# Editing a nanobody against a plasmid stabilization protein

The target was a plasmid stabilization protein from Sphaerotilaceae.

Target sequence: MQVRLLTEASADLDSIAEYIGQNNPRRARSFIHELRQKIFGLSTMAASFRVVPRYAASELRRRVHDPYQIFYIADVELGVVHVVRVLHSARDTDPLLVRYE

Starting nanobody, numbered sequentially along its chain: QVQLVESGGGLVQPGGSLRLSCVASGFTFSSFRIYFMGWFRQAPGKEREGLSLISIGGGGSTSYSDSVKGRFTISRDNAKNTVYLQMNSLKPEDTAVYYCVAGLEEGLIFNPYWGQGTQVTVSS

The predicted pose of the binder on its target:
């Protein structure tokens, strides 16, 4: 399946890189590479992670890369995975994901 | 149009080494549309497992899964449009079909291109 980042998810990755990079530029690069690897892995594993019950109407799924969560929707008919956000697990996701309720 | 061809697979004894090659055609590594290349494997009855990725359009950052970290090394030769996987200290559980993958990025889109795979068998 093709993997597409929404602009918000791309901005999330940039923010994560900047946050980690303030104190550890090498770790910021390696961590973003790990995240992108898991994002790209959804091209073959999109059905492997559970739908988040609160967002079942949108069939929003979550893949974990501690301490972050990769939120995505798989459109099997179109053959596309949409990555909608990448958020720290400690954040309150309700206001950030309300559109998927 | 984009093609990936793996080579270097085969039969090897436990503790042995192999070097896999993946030659890319239909594009060059100097193209800024290629974001990363890497290696996945699939053992019979298991899901395809990501092993290693290397960034193509940047400083060549690498990543490894825990199952191969310290034993496998990914590298690239941009002049040959080739990515390598050096596999050391091979174990029977490393037996699988090894796939090269390229992620082409156009804006916010990652299009995966897969090779046909090369068999690696680790057996006495």

All structures and outcomes here were predicted by computation, and none was measured.

## I109F

The first variant replaced the binder's I109, in CDR3, with phenylalanine. The starting design had no reliably modelled position on the target, so the isoleucine's contacts were unknown. If tested, I109F would be expected to come out behind this parent. The variant could not be placed reliably either, leaving the loss unexplained, and I109 stayed.

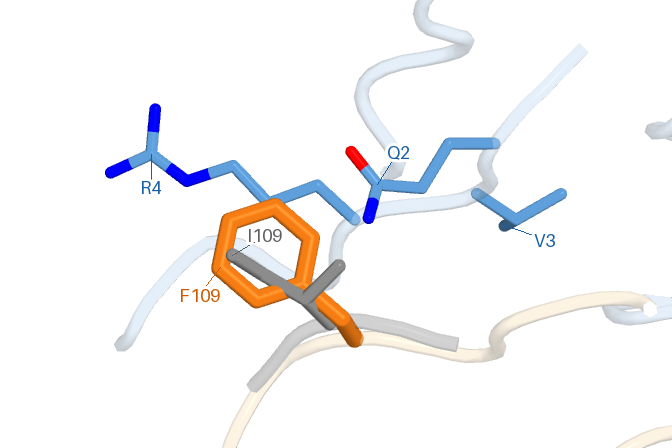
I109F, with the old side chain in gray, the new one in orange, and target Q2, V3 and R4 in blue. Throughout, dashed lines are the polar contacts of just the one model drawn; only those that persist from model to model count as bonds in the text.

## F36M

In CDR1, F36, whose contacts were likewise uncertain, became methionine. The edit left predicted affinity about the same. M36 lay against target Q37 and F40, but a definable pose did not in itself amount to an improvement, and the edit was not kept.

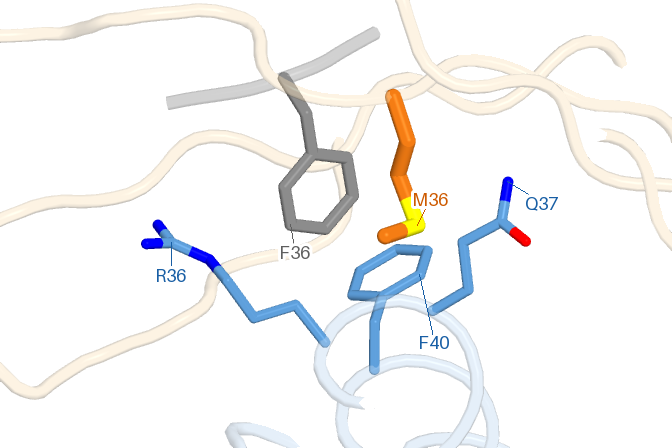
F36M beside target R36, Q37 and F40.

## Y35P and P112K

This variant put proline in place of Y35 in CDR1 and lysine in place of P112 in CDR3, neither of which had assignable contacts. It was predicted to engage the target less tightly than the parent. Its placement remained uncertain, neither edit could be blamed alone, and both were dropped.

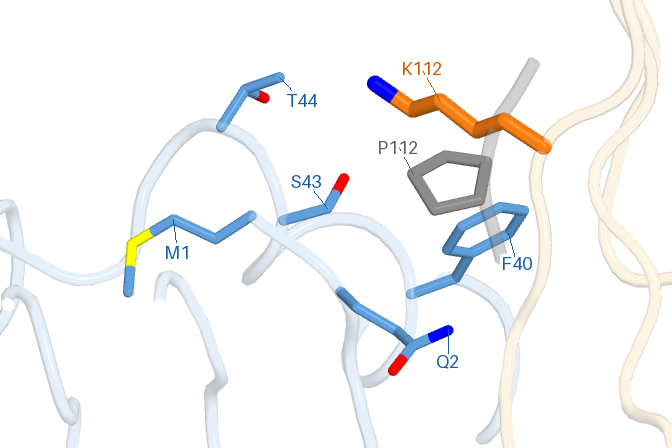
P112K with target M1, Q2, F40, S43 and T44.

## L53M and S61L

In CDR2, still without known partners, L53 became methionine and S61 became leucine. With these edits, predicted affinity climbed, and the variant became the parent. M53 rested against target Q37 and F40 and made a backbone hydrogen bond to target H33, while L61 covered target R29 and H33. A flexible methionine and a larger nonpolar side chain at 61 may have seated CDR2 along this helix, although their contributions were not separated.

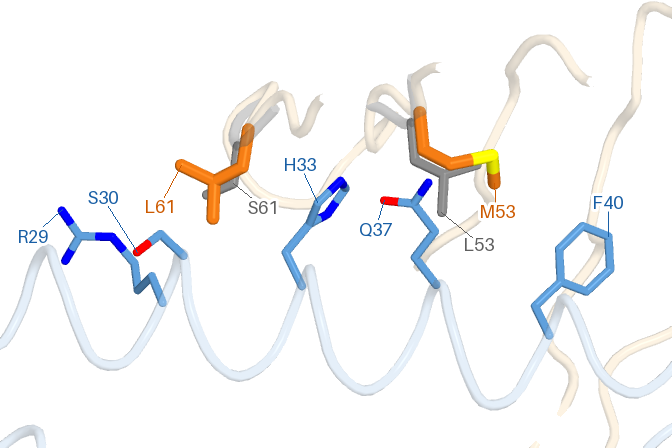
L53M and S61L with target R29, S30, H33, Q37 and F40.

## N111T

N111 in CDR3, which touched and hydrogen-bonded to target Q2, became threonine. The predicted effect on binding was favorable, and the edit was carried forward. T111 kept the hydrogen bond and gained no partner, so contacts did not explain the improvement. Threonine's branched side chain favors an extended backbone, which may have suited a position beside a target strand.

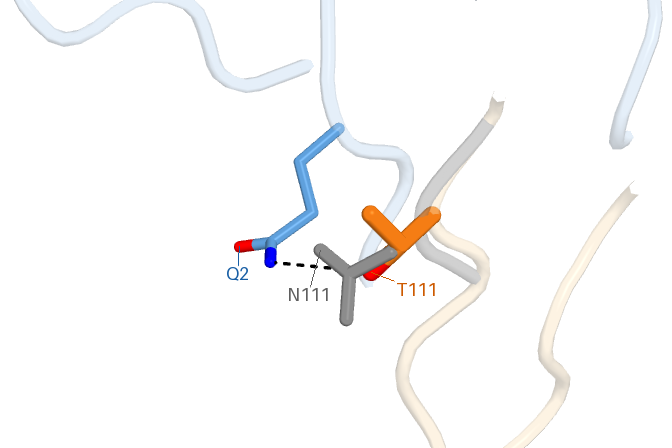
N111T beside target Q2.

## L108F

L108 in CDR3 was changed to phenylalanine. The leucine had touched target L5 and T7, with a main-chain hydrogen bond to the backbone of L5. In a test, this variant would be expected to trail the parent. F108 retained both interactions with L5 but exchanged T7 for target S10. The framework gained contacts, while binder P112 lost target S43. The ring perhaps fitted less comfortably and shifted the binder, and leucine was retained.

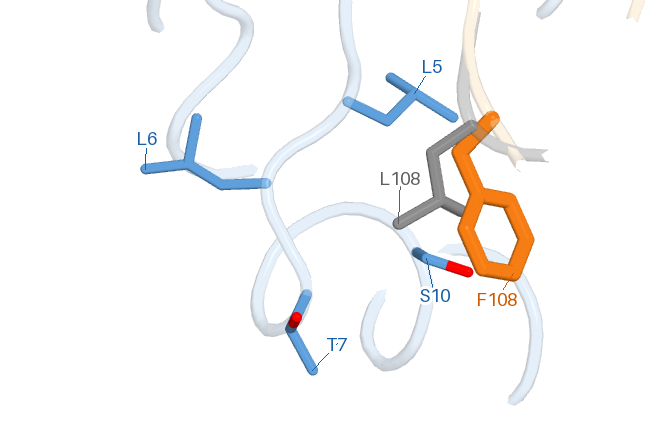
L108F with target L5, L6, T7 and S10.

## G103F and I109T

Two CDR3 residues changed together: G103, which only grazed target F40, became phenylalanine, and I109, which lay against target Q2 and R4, became threonine. The pair increased the binder's computed affinity and passed into the parent.

F103 packed against target F40 and S43, while T109 touched only Q2. Binder R48 and Y64 gained backbone hydrogen bonds to target T44 and Q37, respectively, although losses included a salt bridge from binder E105 to target R36. Filling the space beside target F40 plausibly helped, but neither edit was tried alone.

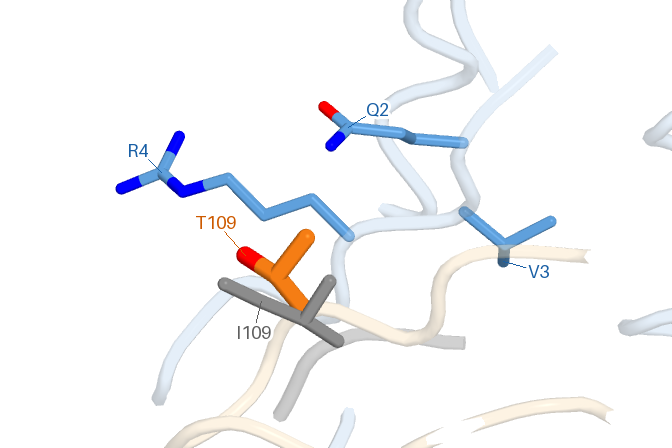
I109T with target Q2, V3 and R4.

## T111N

T111, which now both touched and hydrogen-bonded to target Q2, was returned to asparagine. The binder bearing T111N was predicted to engage the target far less tightly than the parent. It no longer had a dependable pose. This agreed with the earlier comparison and suggested that threonine offered more than a hydrogen-bonding group, perhaps control of loop shape. T111 stayed.

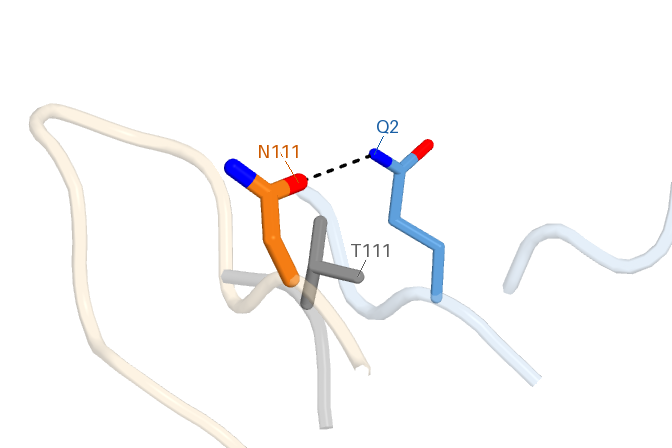
T111N beside target Q2.

## F36G

Binder F36, whose ring contacted target H33, R36 and F40, was reduced to glycine. Modelled affinity rose with this edit, and the variant became the parent. G36 made no persistent contact, but its neighbor Y35 now packed against target H33 and hydrogen-bonded to it. Removing the ring may have given the tyrosine room or backbone freedom, so a side chain that touched the target was not necessarily helping.

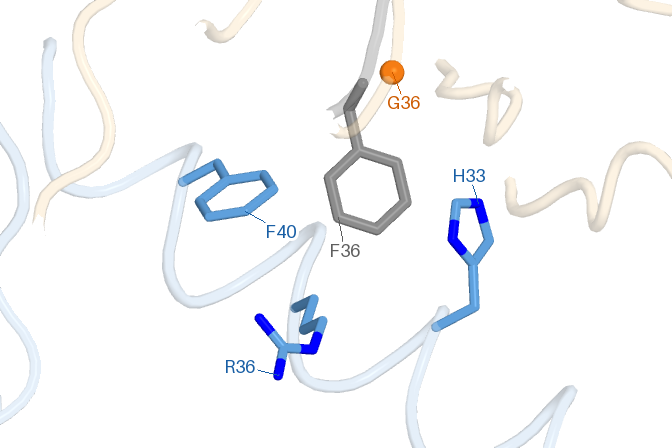
F36G with target H33, R36 and F40.

## Y35F

Y35F removed the hydroxyl from the CDR1 tyrosine, which had hydrogen-bonded to target H33 and lain against H33, R36 and F40. The computed effect on binding was strongly detrimental. F35 still touched R36 and F40 but lost both interactions with H33. The hydroxyl therefore probably anchored the ring to the histidine, and tyrosine was kept.

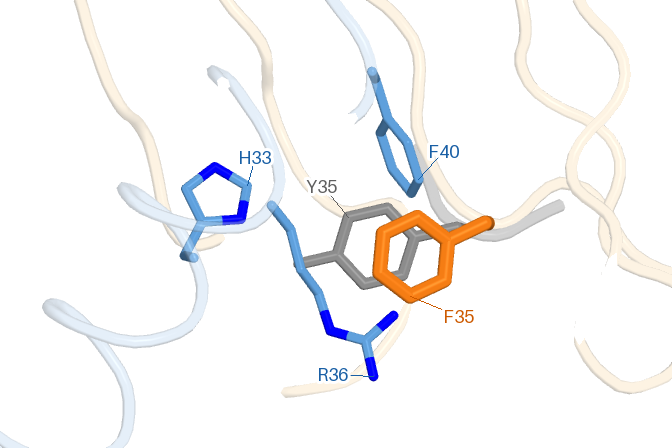
Y35F with target H33, R36 and F40.

## M53Y

M53 in CDR2 became tyrosine. The methionine had spanned target H33, Q37 and F40, with a backbone hydrogen bond to H33. If tested, M53Y would be expected to fall far behind the parent. Y53 kept the same partners, but binder Y35 lost H33 and bonded to target R36 instead, and binder S63 stopped packing against Q37. The rigid ring seemed to disturb its neighbors, and the edit was discarded.

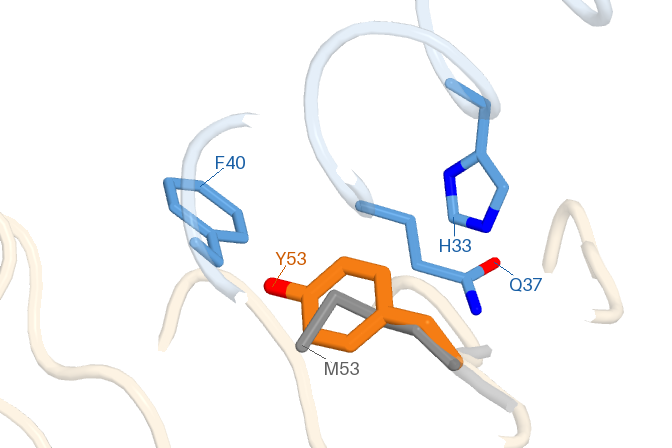
M53Y with target H33, Q37 and F40.

## P112A

P112 in CDR3, which rested against target M1, became alanine. The change sharply decreased predicted affinity. A112 merely brushed target S43, and binder R48 and Y64 lost their backbone hydrogen bonds to the target. New contacts, including the restored salt bridge from binder E105 to target R36, did not compensate. Proline, which was retained, may have held the loop in a useful shape.

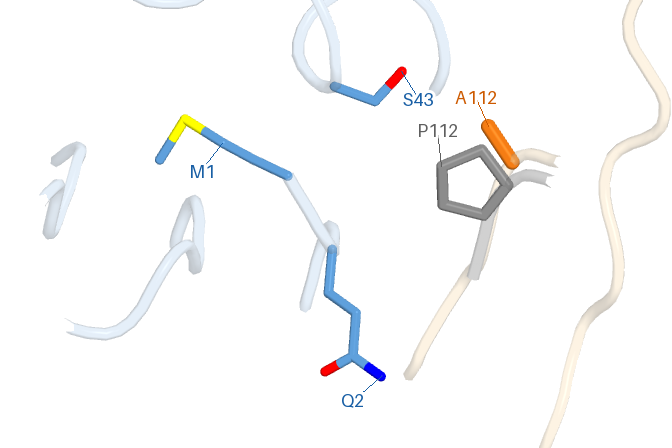
P112A with target M1, Q2 and S43.

## P112S

Serine was next substituted for the same proline beside target M1. This binder was modelled as engaging the target much less tightly than the parent, and it was set aside. S112 found no stable partner, binder L108 lost target S10, and binder T111 lost its packing on target Q2, although the E105 salt bridge returned. Both replacements thus pointed to a likely role for proline's ring in organizing CDR3.

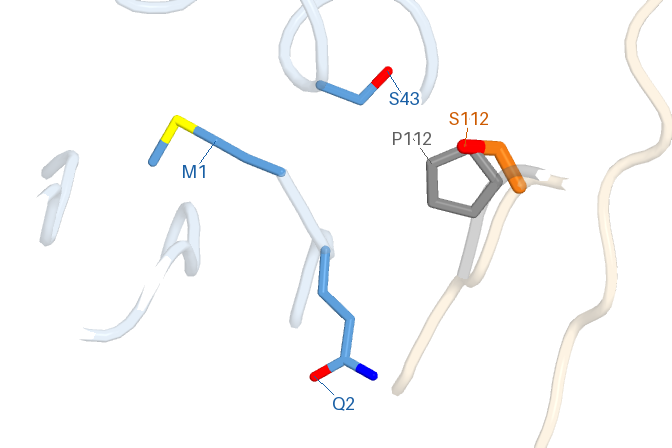
P112S with target M1, Q2 and S43.

## M53L and L61S

This variant restored the original CDR2 residues. M53 had touched target H33, Q37 and F40, and L61 had touched target R29, S30 and H33, each with a backbone hydrogen bond to H33. With both reversions, predicted affinity fell steeply.

The binder shifted, leaving L53 against target F40 and T44 and S61 scarcely reaching Q37. Binder Y35 also lost its hold on H33. Methionine and leucine together apparently set the binder's position along the helix, and both stayed.

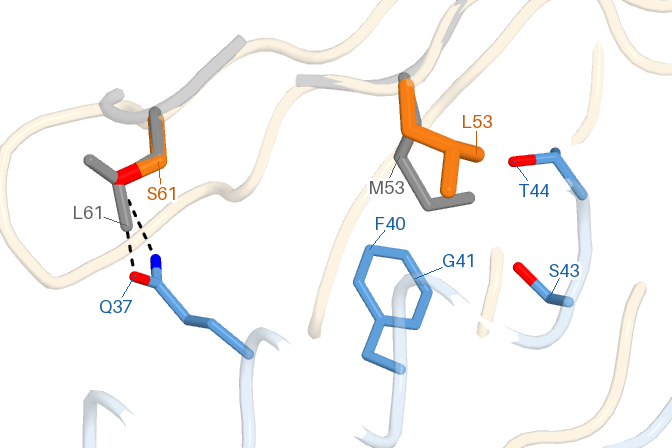
M53L and L61S, with the old binder laid onto the new pose, near target Q37, F40, G41, S43 and T44.

## L61S and F103E

L61, lying across target R29, S30 and H33, became serine, while F103, against target F40, became glutamate. The predicted effect was highly unfavorable, and the parent stood. S61 held H33 but lost R29 and S30. E103 still touched F40 and formed a salt bridge with target R36, while binder Y35 lost target H33 and F40. The charge pair apparently could not make up for the lost packing, though each edit's share was unknown.

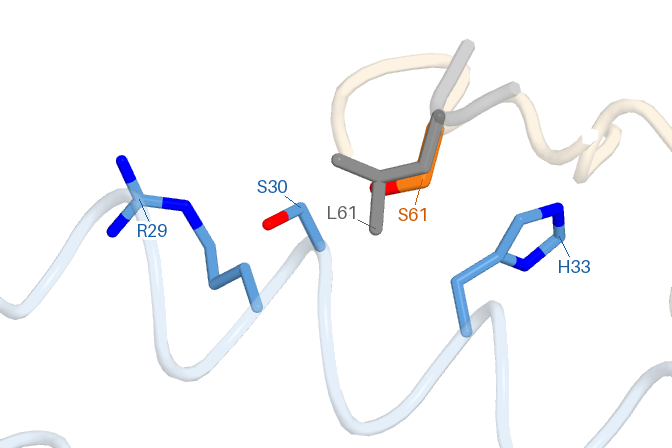
L61S with target R29, S30 and H33.

## L61E and T109S

Here L61 became glutamate at the same helical patch, and T109, which touched target Q2, became serine. In a test, the pair would be expected to finish far behind the parent. No trustworthy pose emerged to explain why, and neither edit was kept. Despite the nearby target R29, a charged group may have been a poor substitute for leucine, but the loss of threonine's methyl could also have mattered.

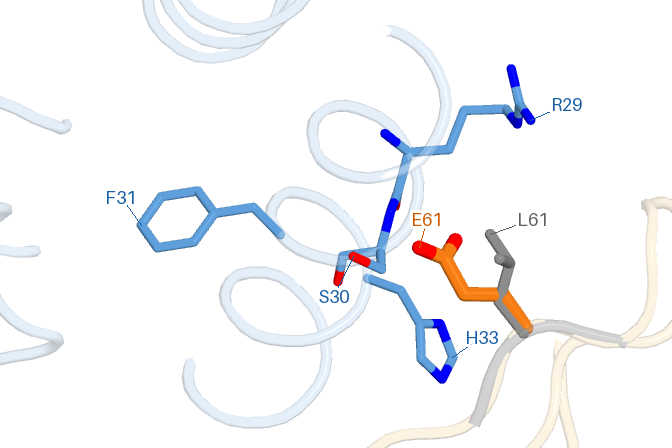
L61E, with the variant laid onto the parent's pose, near target R29, S30, F31 and H33.

## M53H and T109F

Histidine replaced M53, which contacted target H33, Q37 and F40, and phenylalanine replaced T109, beside target Q2. These changes greatly decreased computed affinity and were dropped. The complex was too uncertain for contacts to be assigned. Rings had already fared poorly at each position, in M53Y and I109F, so either edit might have contributed.

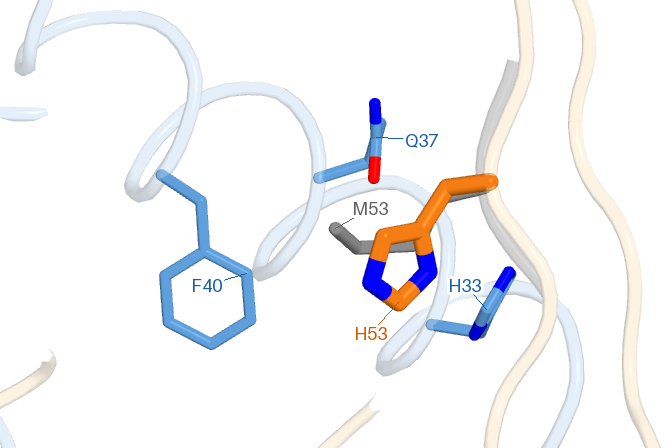
M53H with target H33, Q37 and F40.

## Y35W

Y35, which hydrogen-bonded to target H33 and touched H33, R36 and F40, was enlarged to tryptophan. The resulting binder was predicted to engage the target less tightly than the parent, so tyrosine stayed. W35 preserved the packing but not the hydrogen bond, and binder M53 stopped packing against target H33 and F40. Continued contact between the ring and H33 may explain why tryptophan cost less than phenylalanine had.

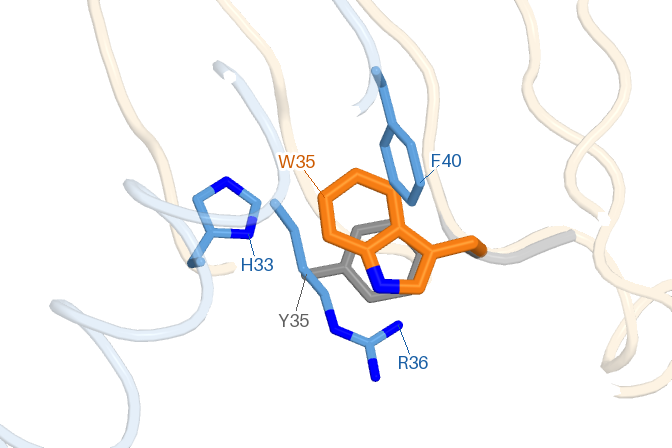
Y35W with target H33, R36 and F40.

## The design with F36G, L53M, S61L, G103F, I109T and N111T

The best design overall carried these six edits. It had a confidently modelled interface and was predicted to bind far better than the starting nanobody.

Final sequence: QVQLVESGGGLVQPGGSLRLSCVASGFTFSSFRIYGMGWFRQAPGKEREGLSMISIGGGGLTSYSDSVKGRFTISRDNAKNTVYLQMNSLKPEDTAVYYCVAFLEEGLTFTPYWGQGTQVTVSS

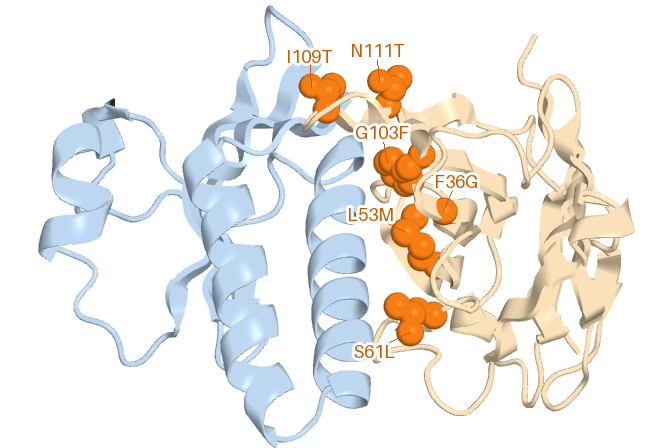
The final complex, with the target in pale blue, the binder in pale orange, and side chains that differ from the start as orange spheres.

The predictions favored a binder that covered the target's helical face from R29 to T44, especially H33, Q37 and F40. On the binder, this meant tyrosine at 35, supplying both a ring and a hydroxyl, with glycine beside it at 36, and flexible methionine at 53 paired with nonpolar leucine at 61. Phenylalanine at 103 also lay against this face, although its benefit was seen only together with T109. Framework residues added hydrogen bonds, including those from binder S63 and Y64 to target Q37 and from binder R48 to target T44.

The predictions also favored a CDR3 running alongside the target's first strand, with the backbones of binder L108 and F110 paired to target L5 and V3. The preferred side chains there were leucine at 108, threonines at 109 and 111 beside target Q2, and proline at 112 against target M1.

The models disfavored the aromatic replacements tried at binder positions 53, 108 and 109, other rings at 35, asparagine at 111, and loss of proline at 112. Polar or acidic replacements at 61 and 103 also fared poorly, though only tried in combination. No variant that gained a salt bridge to target R36 improved on its parent, so the predictions favored preserving the packing, the loop shape and the bond from binder Y35 to target H33 over adding that charge pair.